# Shaping a Binder Surface for Thioredoxin

The target is thioredoxin from Candidatus Lambdaproteobacteria bacterium.

Target sequence: MHNNIVELTDQSFESFLKSAGRPVLVDFWAPWCAPCRAVAPTMEALAKSYEGRAMVAKVNVDSEQQIAGALGIRSIPTVAVFNGEEVVDVRVGALPRHAYEQMLDAALDGSAS

Starting binder sequence: QLKLKKLKLLRKKYKKVRIKGFKQEIFGDEDEIPPYVLSFTKNFVKSQKLPPNVTVYFIKEKRGYEIIFEDEKGNILASLFIFKQ

Here is the predicted structure of the unmutated complex.
């Protein structure tokens, strides 16, 4: 089964991360946010190129306010990589693809499978 | 070429702004940028190690500010949205 980007909610966020078994890159975004829309193709490309090694997910901060509040999201897009429930890296802004690849590659190096 | 056309529209739409203590060339749709937005932007330039000659656009929106960073060749290096305080 081929997965694209997983949509996470306030209800599914914790259980998904606990069960993922691999690094998860989470894109915190909103539909009205132009920089967030600009980075969306990059997130899709990452989901494809890291298939089987890492997962890519997204959280709509407009609808999922408990997650955004708990993490103190004050700017978007914010991209965080999780190992289980642990945040291992955070980058703010719509950045070049290689910036997110560095995050995922570092998490994969630290997460012997 | 499409990037050059888009950049000409941005520079035509927004006016050059002077902000005390900010080294980069700035364009925006208002003269006063809130201190928290400037602080975020200065920290972002440092943390992303953006070139010192980057041009910054401050675009006021309903929910906060859109910030765009452009290099001297007209490429968009980064962008972000900062929520209203």
């Amino acid at each position: 089964m081929h997965n694209n980007i997983v949509e996470l909610t306030d209800q599914s966020f914790e259980s998904f991360l606990k069960s993922a078994g691999r690094p998860v890159l989470v894109d915190f975004w909103a539909p009205w946010c132009a920089p967030c829309r600009a980075v969306a193709p990059t997130m899709e490309a990452l989901a494809k190129s890291y298939e089987g090694r890492a997962m890519v997910a997204k959280v709509n901060v407009d609808s999922e306010q408990q997650i955004a509040g708990a993490l103190g999201i004050r700017s978007i897009p914010t991209v965080a990589v999780f190992n289980g429930e642990e945040v291992v890296d955070v980058r703010v802004g719509a950045l070049p693809r290689h910036a997110y690849e560095q995050m995922l590659d570092a998490a994969l190096d630290g997460s012997a499978s | 070429q499409l990037k050059l056309k888009k950049l000409k529209l941005l520079r035509k739409k927004y006016k050059k702004v002077r902000i005390k203590g900010f080294k980069q060339e700035i364009f925006g749709d208002e003269d006063e940028i809130p201190p928290y937005v400037l602080s975020f932007t200065k920290n972002f330039v440092k943390s992303q190690k953006l070139p010192p000659n980057v041009t910054v656009y401050f675009i006021k929106e309903k929910r906060g500010y859109e910030i765009i960073f452009e290099d001297e060749k007209g490429n968009i290096l980064a962008s972000l949205f900062i929520f209203k305080q």

All structures and binding effects described here are computed predictions; none has been measured in a laboratory.

## Helix 2, the R63 loop and strand 4

The first variant is Q48L + R63D + A78F, all on the binder. It ranks far worse than the starting design, which stays the working design. In that design, Q48 on helix 2 and A78 on strand 4 both lightly touch the target's L95, with A78 also near A94, while R63, in a loop, lies against W32. The variant has no reliable predicted placement on the target, so its new contacts cannot be read. One plausible strain is size: phenylalanine is much bulkier than the alanine it replaces.

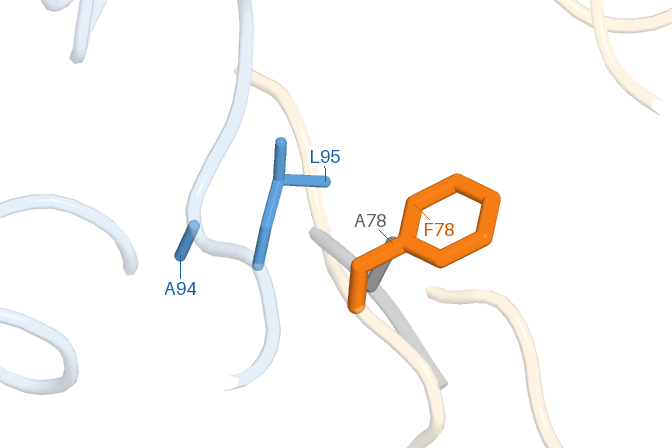
Close-up of A78F near target residues A94 and L95, with the variant laid onto the earlier design's pose; the old side chain is gray, the new one orange and the target blue. The close-ups each come from a single predicted structure, whose polar contacts are dashed; the discussion ignores those that don't recur across predictions.

The next variant is R63W + S79K + F83Y. It scores far below the working design, which is kept. Here R63 covers W32, S79 on strand 4 sits on P35 and shares a backbone hydrogen bond with A94, and F83 spans W32, R74, S75 and I76 while its backbone pairs with R74. Again the model gives no dependable placement, so none of the three edits can be singled out. F83Y adds a polar hydroxyl to a largely greasy contact, which may be part of the cost.

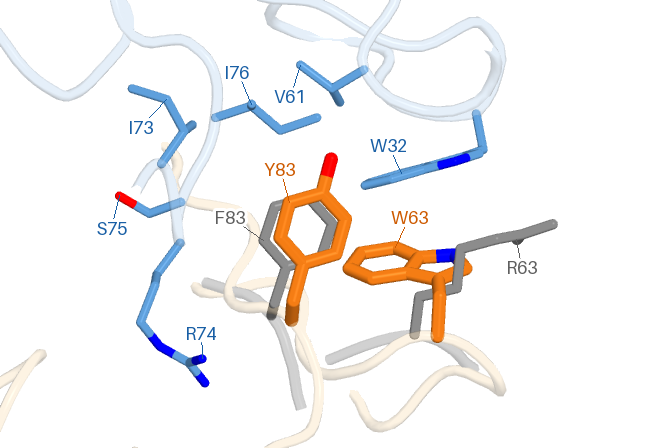
Close-up of F83Y and R63W, with target residues W32, V61, I73, R74, S75 and I76.

## Helix 1 and helix 2

Next comes L4Y + Q48E. Computed binding goes up, and both edits are carried into the working design. On helix 1, L4 has no steady target contact, whereas Y4 rests on P35 and A38. On helix 2, Q48 only brushes L95, whereas E48 settles against L95 and forms a salt bridge with the target's R91. Elsewhere, the binder's F40 gains contact with S75 and V92. A negative side chain facing a positive one is a likely contributor, though the two edits are not tested apart.

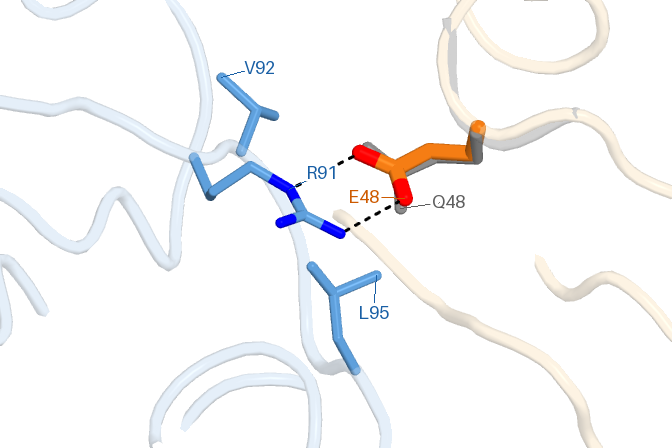
Close-up of Q48E, with target residues R91, V92 and L95.

## Strand 4 and its neighbors

V54L + S79A + L80V is the next variant. It ranks about level with the working design and is not adopted. Position 54, in a loop, has no steady target contact before or after. A79 keeps S79's place on P35 and the backbone hydrogen bond with A94, as expected when the bond does not depend on the side chain. L80 lightly touches P35, S75, I76, P77 and G93; V80 trades that spread for firmer contact with G93. I82 also gains S75, and K84 gains a backbone hydrogen bond to R74, yet the prediction hardly moves.

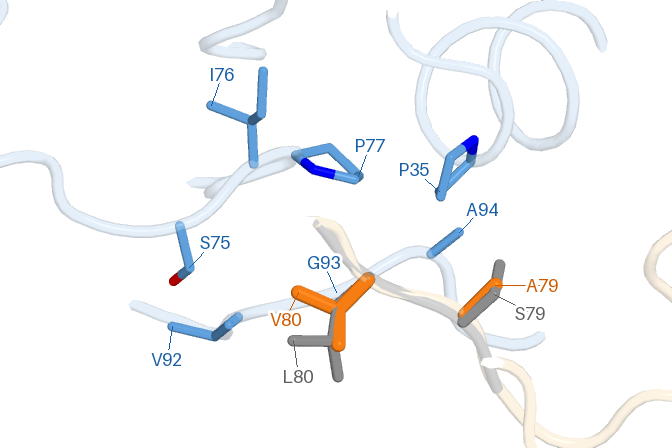
Close-up of S79A and L80V, with target residues P35, S75, I76, P77, V92, G93 and A94.

F44I + A78L + L80V follows. Its predicted binding is essentially unchanged, and the working design stands. On helix 2, F44 grazes V92 and L95, while I44 sits more firmly on V92 alone. L78 reaches G93 and L95 where A78 had only light contact with A94 and L95, and V80 again rests on G93. Meanwhile E48 loses its contact with L95. The larger side chain at 78 may be taking over a surface that helix 2 already uses, leaving little net gain.

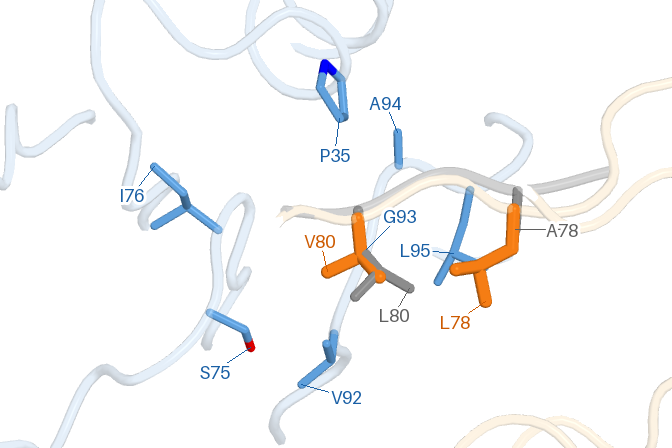
Close-up of L80V and A78L, with target residues P35, S75, I76, V92, G93, A94 and L95.

The next variant is F40H + F83I + Q85D. It ranks on a par with the working design, which does not change. F40 sits on S75 and V92, but H40 only skims S75. I83 keeps the backbone hydrogen bond and side-chain contact with R74 while giving up W32, S75 and I76. In the loop after strand 4, Q85 merely grazes R74, whereas D85 forms a salt bridge with it; F81 also gains P35. The new charge pairing may offset the lost nonpolar contact.

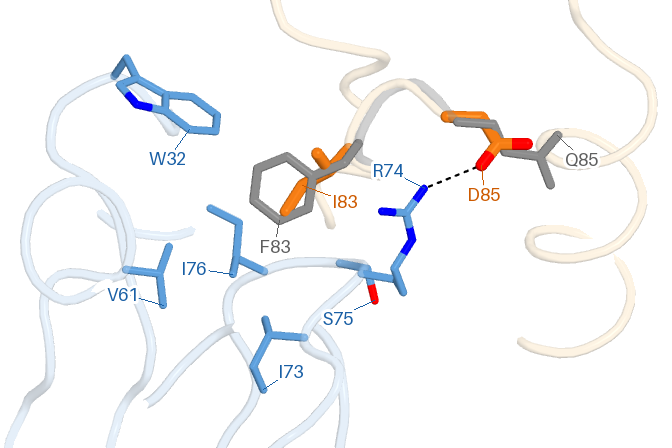
Close-up of F83I and Q85D, with target residues W32, V61, I73, R74, S75 and I76.

## Strand 4 and two distant loops

K20D + D29N + L77I is next. It is predicted to stabilize the complex relative to the working design, and all three edits are carried forward. K20 and D29 lie in loops and have no steady target contact, before or after. L77, on strand 4, lightly touches A94 and P96; I77 adds a light touch on L95. Elsewhere, F44 gains L95 and F83 gains I73. These modest shifts do not clearly explain the result, nor do they show which edit matters.

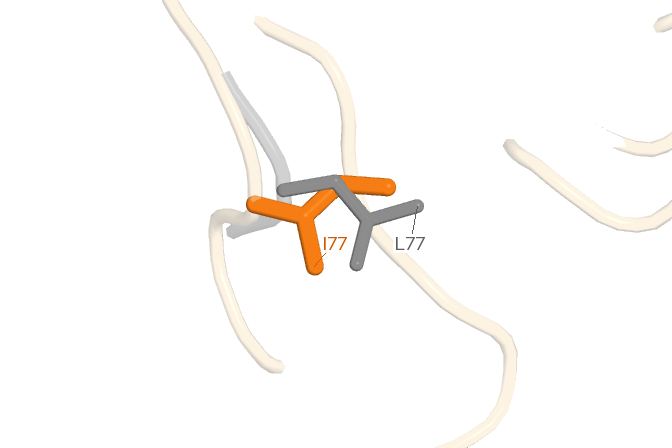
Close-up of L77I, where no target residue is close enough to be drawn.

## The middle of strand 4

A78L + L80V now returns without F44I, on the updated working design. This pair ranks worse, so it is set aside. L78 rests firmly on L95 where A78 only brushed A94 and L95, and V80 swaps light contact with P35, I76 and G93 for a firmer hold on G93. In exchange, F44 loses L95. As before, a bulkier residue at 78 may compete with helix 2 for the same target surface.

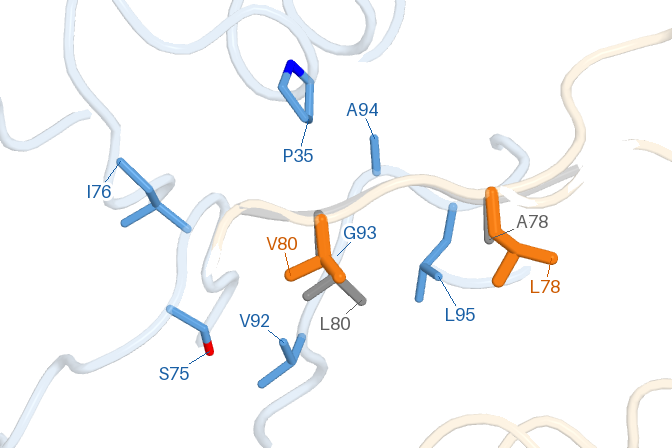
Close-up of L80V and A78L on the updated design, with target residues P35, S75, I76, V92, G93, A94 and L95.

## Helix 1 and helix 2 again

The next variant is K6Y + E48N. It scores below the working design, which is retained. K6, on helix 1, lightly touches A34, and Y6 has no steady contact. N48 stays against L95 but loses the salt bridge with R91, while F44 gains G93. Asparagine is polar but uncharged, so the missing attraction to R91 is a reasonable partial explanation, with K6Y as a possible second factor.

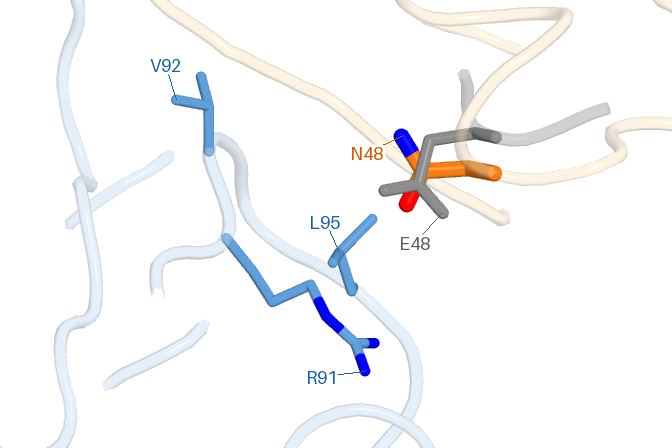
Close-up of E48N, with target residues R91, V92 and L95.

## Strand 4 and strand 3

A78L + L80V + F83L is tried next. Computed binding goes down, and the working design remains. L78 and V80 make the contacts seen for that pair before, on L95 and G93. L83 keeps W32, R74, I76 and the backbone hydrogen bond with R74, but gives up I73 and S75. Helix 2 also loses ground, as F44 and E48 both come away from L95. Leucine is smaller than phenylalanine and not aromatic, which may account for the narrower reach at 83.

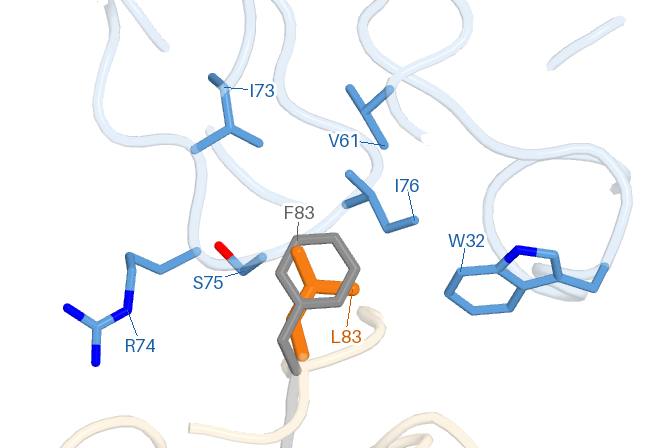
Close-up of F83L, with target residues W32, V61, I73, R74, S75 and I76.

E66T + F83R comes next. This variant ranks lower than the working design, and neither edit is kept. On strand 3, T66 stays on P35 just as E66 does. At 83 the change is greater: F83's broad contact and its backbone hydrogen bond with R74 give way to slight touches on W32, V61 and R74. Arginine's positive charge is a poor match for a site beside the target's own R74, a likely part of the loss.

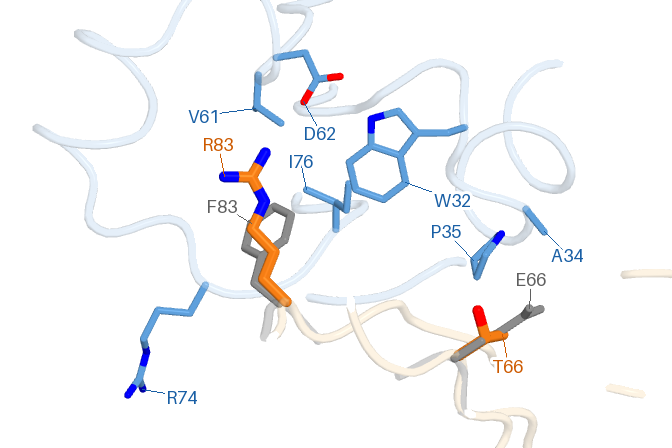
Close-up of F83R and E66T, with target residues W32, A34, P35, V61, D62, R74 and I76.

## Helix 2 facing strand 4

Now F44I + E48R + L80I. It is predicted to destabilize the complex strongly, so the working design holds. F44 covers V92 and L95, but I44 has no steady contact. R48 still lies on L95, yet the salt bridge is replaced by two positive charges, its own and R91's, close together. I80 gains S75, V92 and G93, while F83 loses I73. Repulsion between like charges probably contributes, though the loss of F44 is also in play.

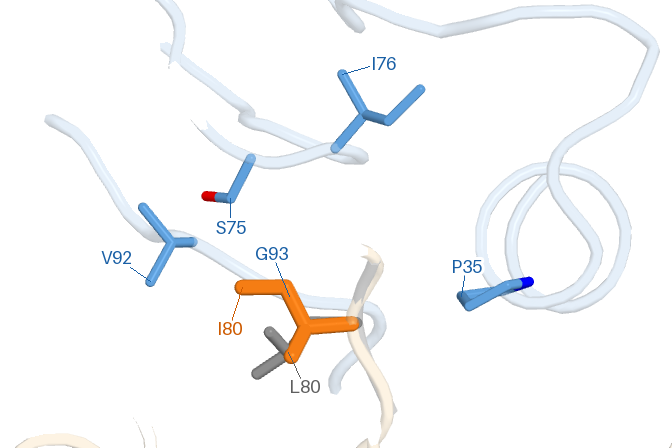
Close-up of L80I, with target residues P35, S75, I76, V92 and G93.

## The R63 loop, strand 3 and strand 4

R63K + S79R + L80I is the next combination. It ranks worse than the working design and is dropped. K63 remains on W32, and R79 keeps both P35 and the backbone hydrogen bond with A94. I80 exchanges its light touches for V92, while F44 and E48 both lose L95. The edited positions largely hold their places, so the visible loss is on helix 2; what causes it is unclear.

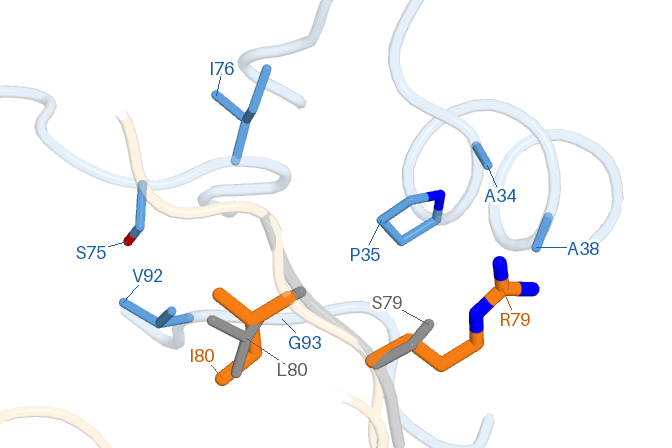
Close-up of S79R and L80I, with target residues A34, P35, A38, S75, I76, V92 and G93.

E66M + A78V is next. Computed binding falls, leaving the working design in place. M66 still sits on P35, and V78 turns a light touch on L95 into a firmer one. On helix 2, however, F40 loses V92, and F44 and E48 lose L95. Added bulk at 78 may again be displacing helix 2, but the change at 66 cannot be excluded.

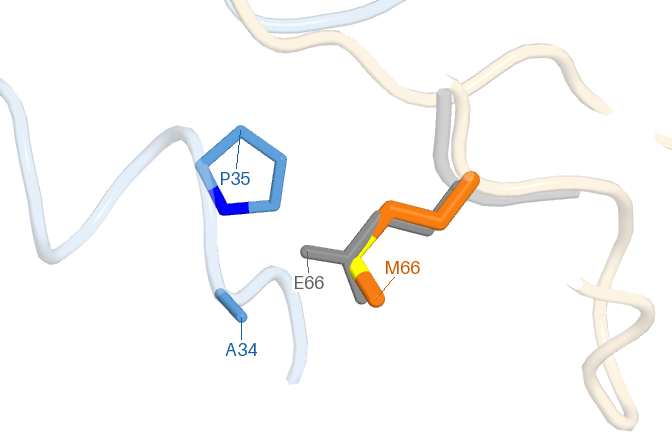
Close-up of E66M, with target residues A34 and P35.

The next variant is R63K + I82L + F83H. It scores far below the working design, which is unchanged. K63 keeps W32 and adds a salt bridge with the target's D62, and L82 brushes R74 and S75 just as I82 did. H83 holds W32, R74 and the backbone hydrogen bond but drops I73, S75 and I76. L2 gains A94 and L95, while F40 loses V92 and F44 loses L95. Histidine is smaller and more polar than phenylalanine, which may explain its weaker grip on the nonpolar part of this site.

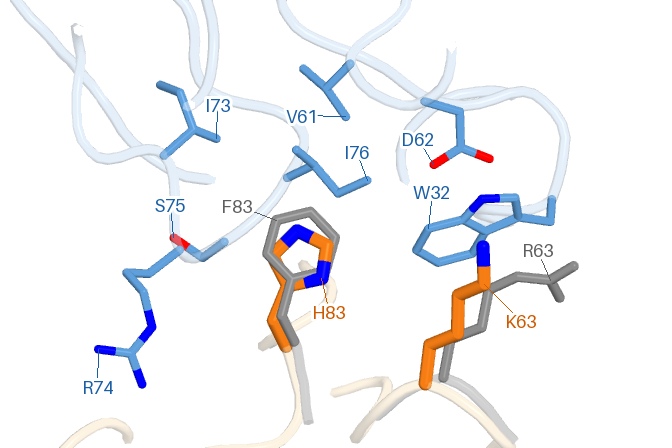
Close-up of F83H and R63K, with target residues W32, V61, D62, I73, R74, S75 and I76.

A78G + F81Y follows. It ranks below the working design, and both edits are left out. G78 keeps only a slight touch on A94, losing L95. Y81 matches F81, with the same contacts to W32 and I76 and the same backbone hydrogen bond with I76. The contacts explain little here; tyrosine's added polarity is one possible cost.

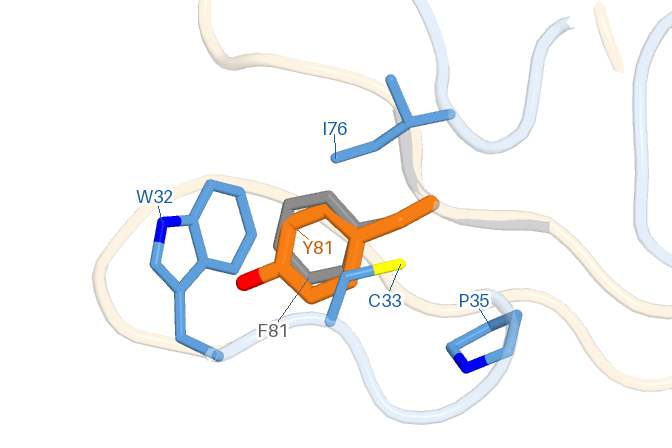
Close-up of F81Y, with target residues W32, C33, P35 and I76.

Next is E66K + L80Y + F83Y. It ranks worse, and the working design stays as it was. K66 remains on P35 despite its reversed charge, and Y80 gains V92 and firmer contact with G93. Y83 keeps W32, R74, I76 and the backbone hydrogen bond but loses I73 and S75. The added hydroxyl at 83 may suit this mostly nonpolar patch poorly, although three edits change together.

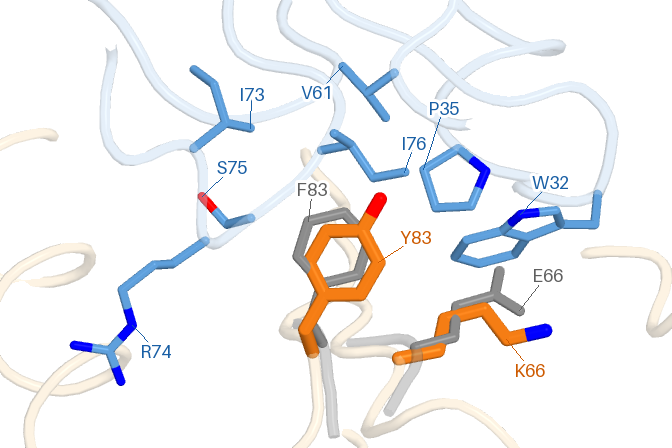
Close-up of F83Y and E66K, with target residues W32, P35, V61, I73, R74, S75 and I76.

## The complete interface

The best design overall is the one carrying L4Y + Q48E + K20D + D29N + L77I, and it ranks better than the start by prediction.

Final binder sequence: QLKYKKLKLLRKKYKKVRIDGFKQEIFGNEDEIPPYVLSFTKNFVKSEKLPPNVTVYFIKEKRGYEIIFEDEKGNIIASLFIFKQ

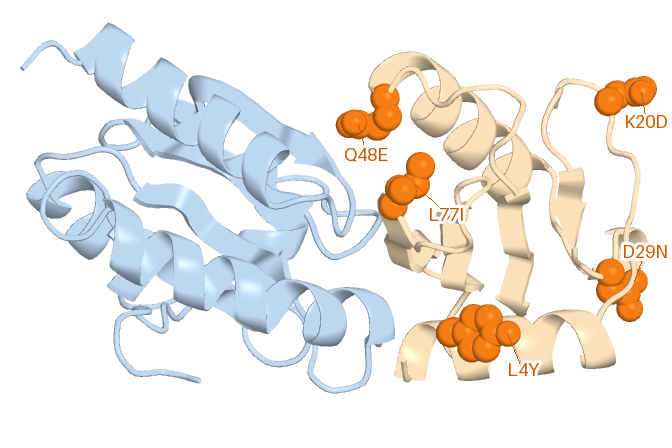
The whole final complex, with the target pale blue, the binder pale orange, and the side chains that differ from the start as orange spheres.

## What this target wants from a binder

The predictions favor a nonpolar, largely aromatic surface with one well-placed negative charge. On strand 4, F81 and F83 cover W32 and the I73 to I76 stretch, while backbone hydrogen bonds tie the strand to R74, I76 and A94. Phenylalanine is the safest choice at 83: tyrosine, leucine, arginine and histidine all appear in lower-ranked variants, though isoleucine ranks level in one combination.

On helix 2, position 48 favors glutamate, which pairs with R91; asparagine and arginine there both accompany losses. F40 and F44 supply nonpolar contact with V92 and its neighbors, although substitutions at each can rank level in some company.

Position 78 favors a small residue, with alanine the best supported: larger ones never help, and glycine appears in a lower-ranked pair. At 80, leucine is worth keeping, since valine, isoleucine and tyrosine gain contacts without gaining rank. Contact count alone is therefore a poor guide.

R63 over W32 and E66 on P35 are also best left alone, but their replacements are always tested alongside other edits, so that advice is tentative. At 79, alanine looks tolerable, while lysine and arginine appear only in losing combinations. Above all, the predictions advise against placing positive charge near R91 or R74, and against adding bulk on strand 4 that could cost helix 2 its hold on L95.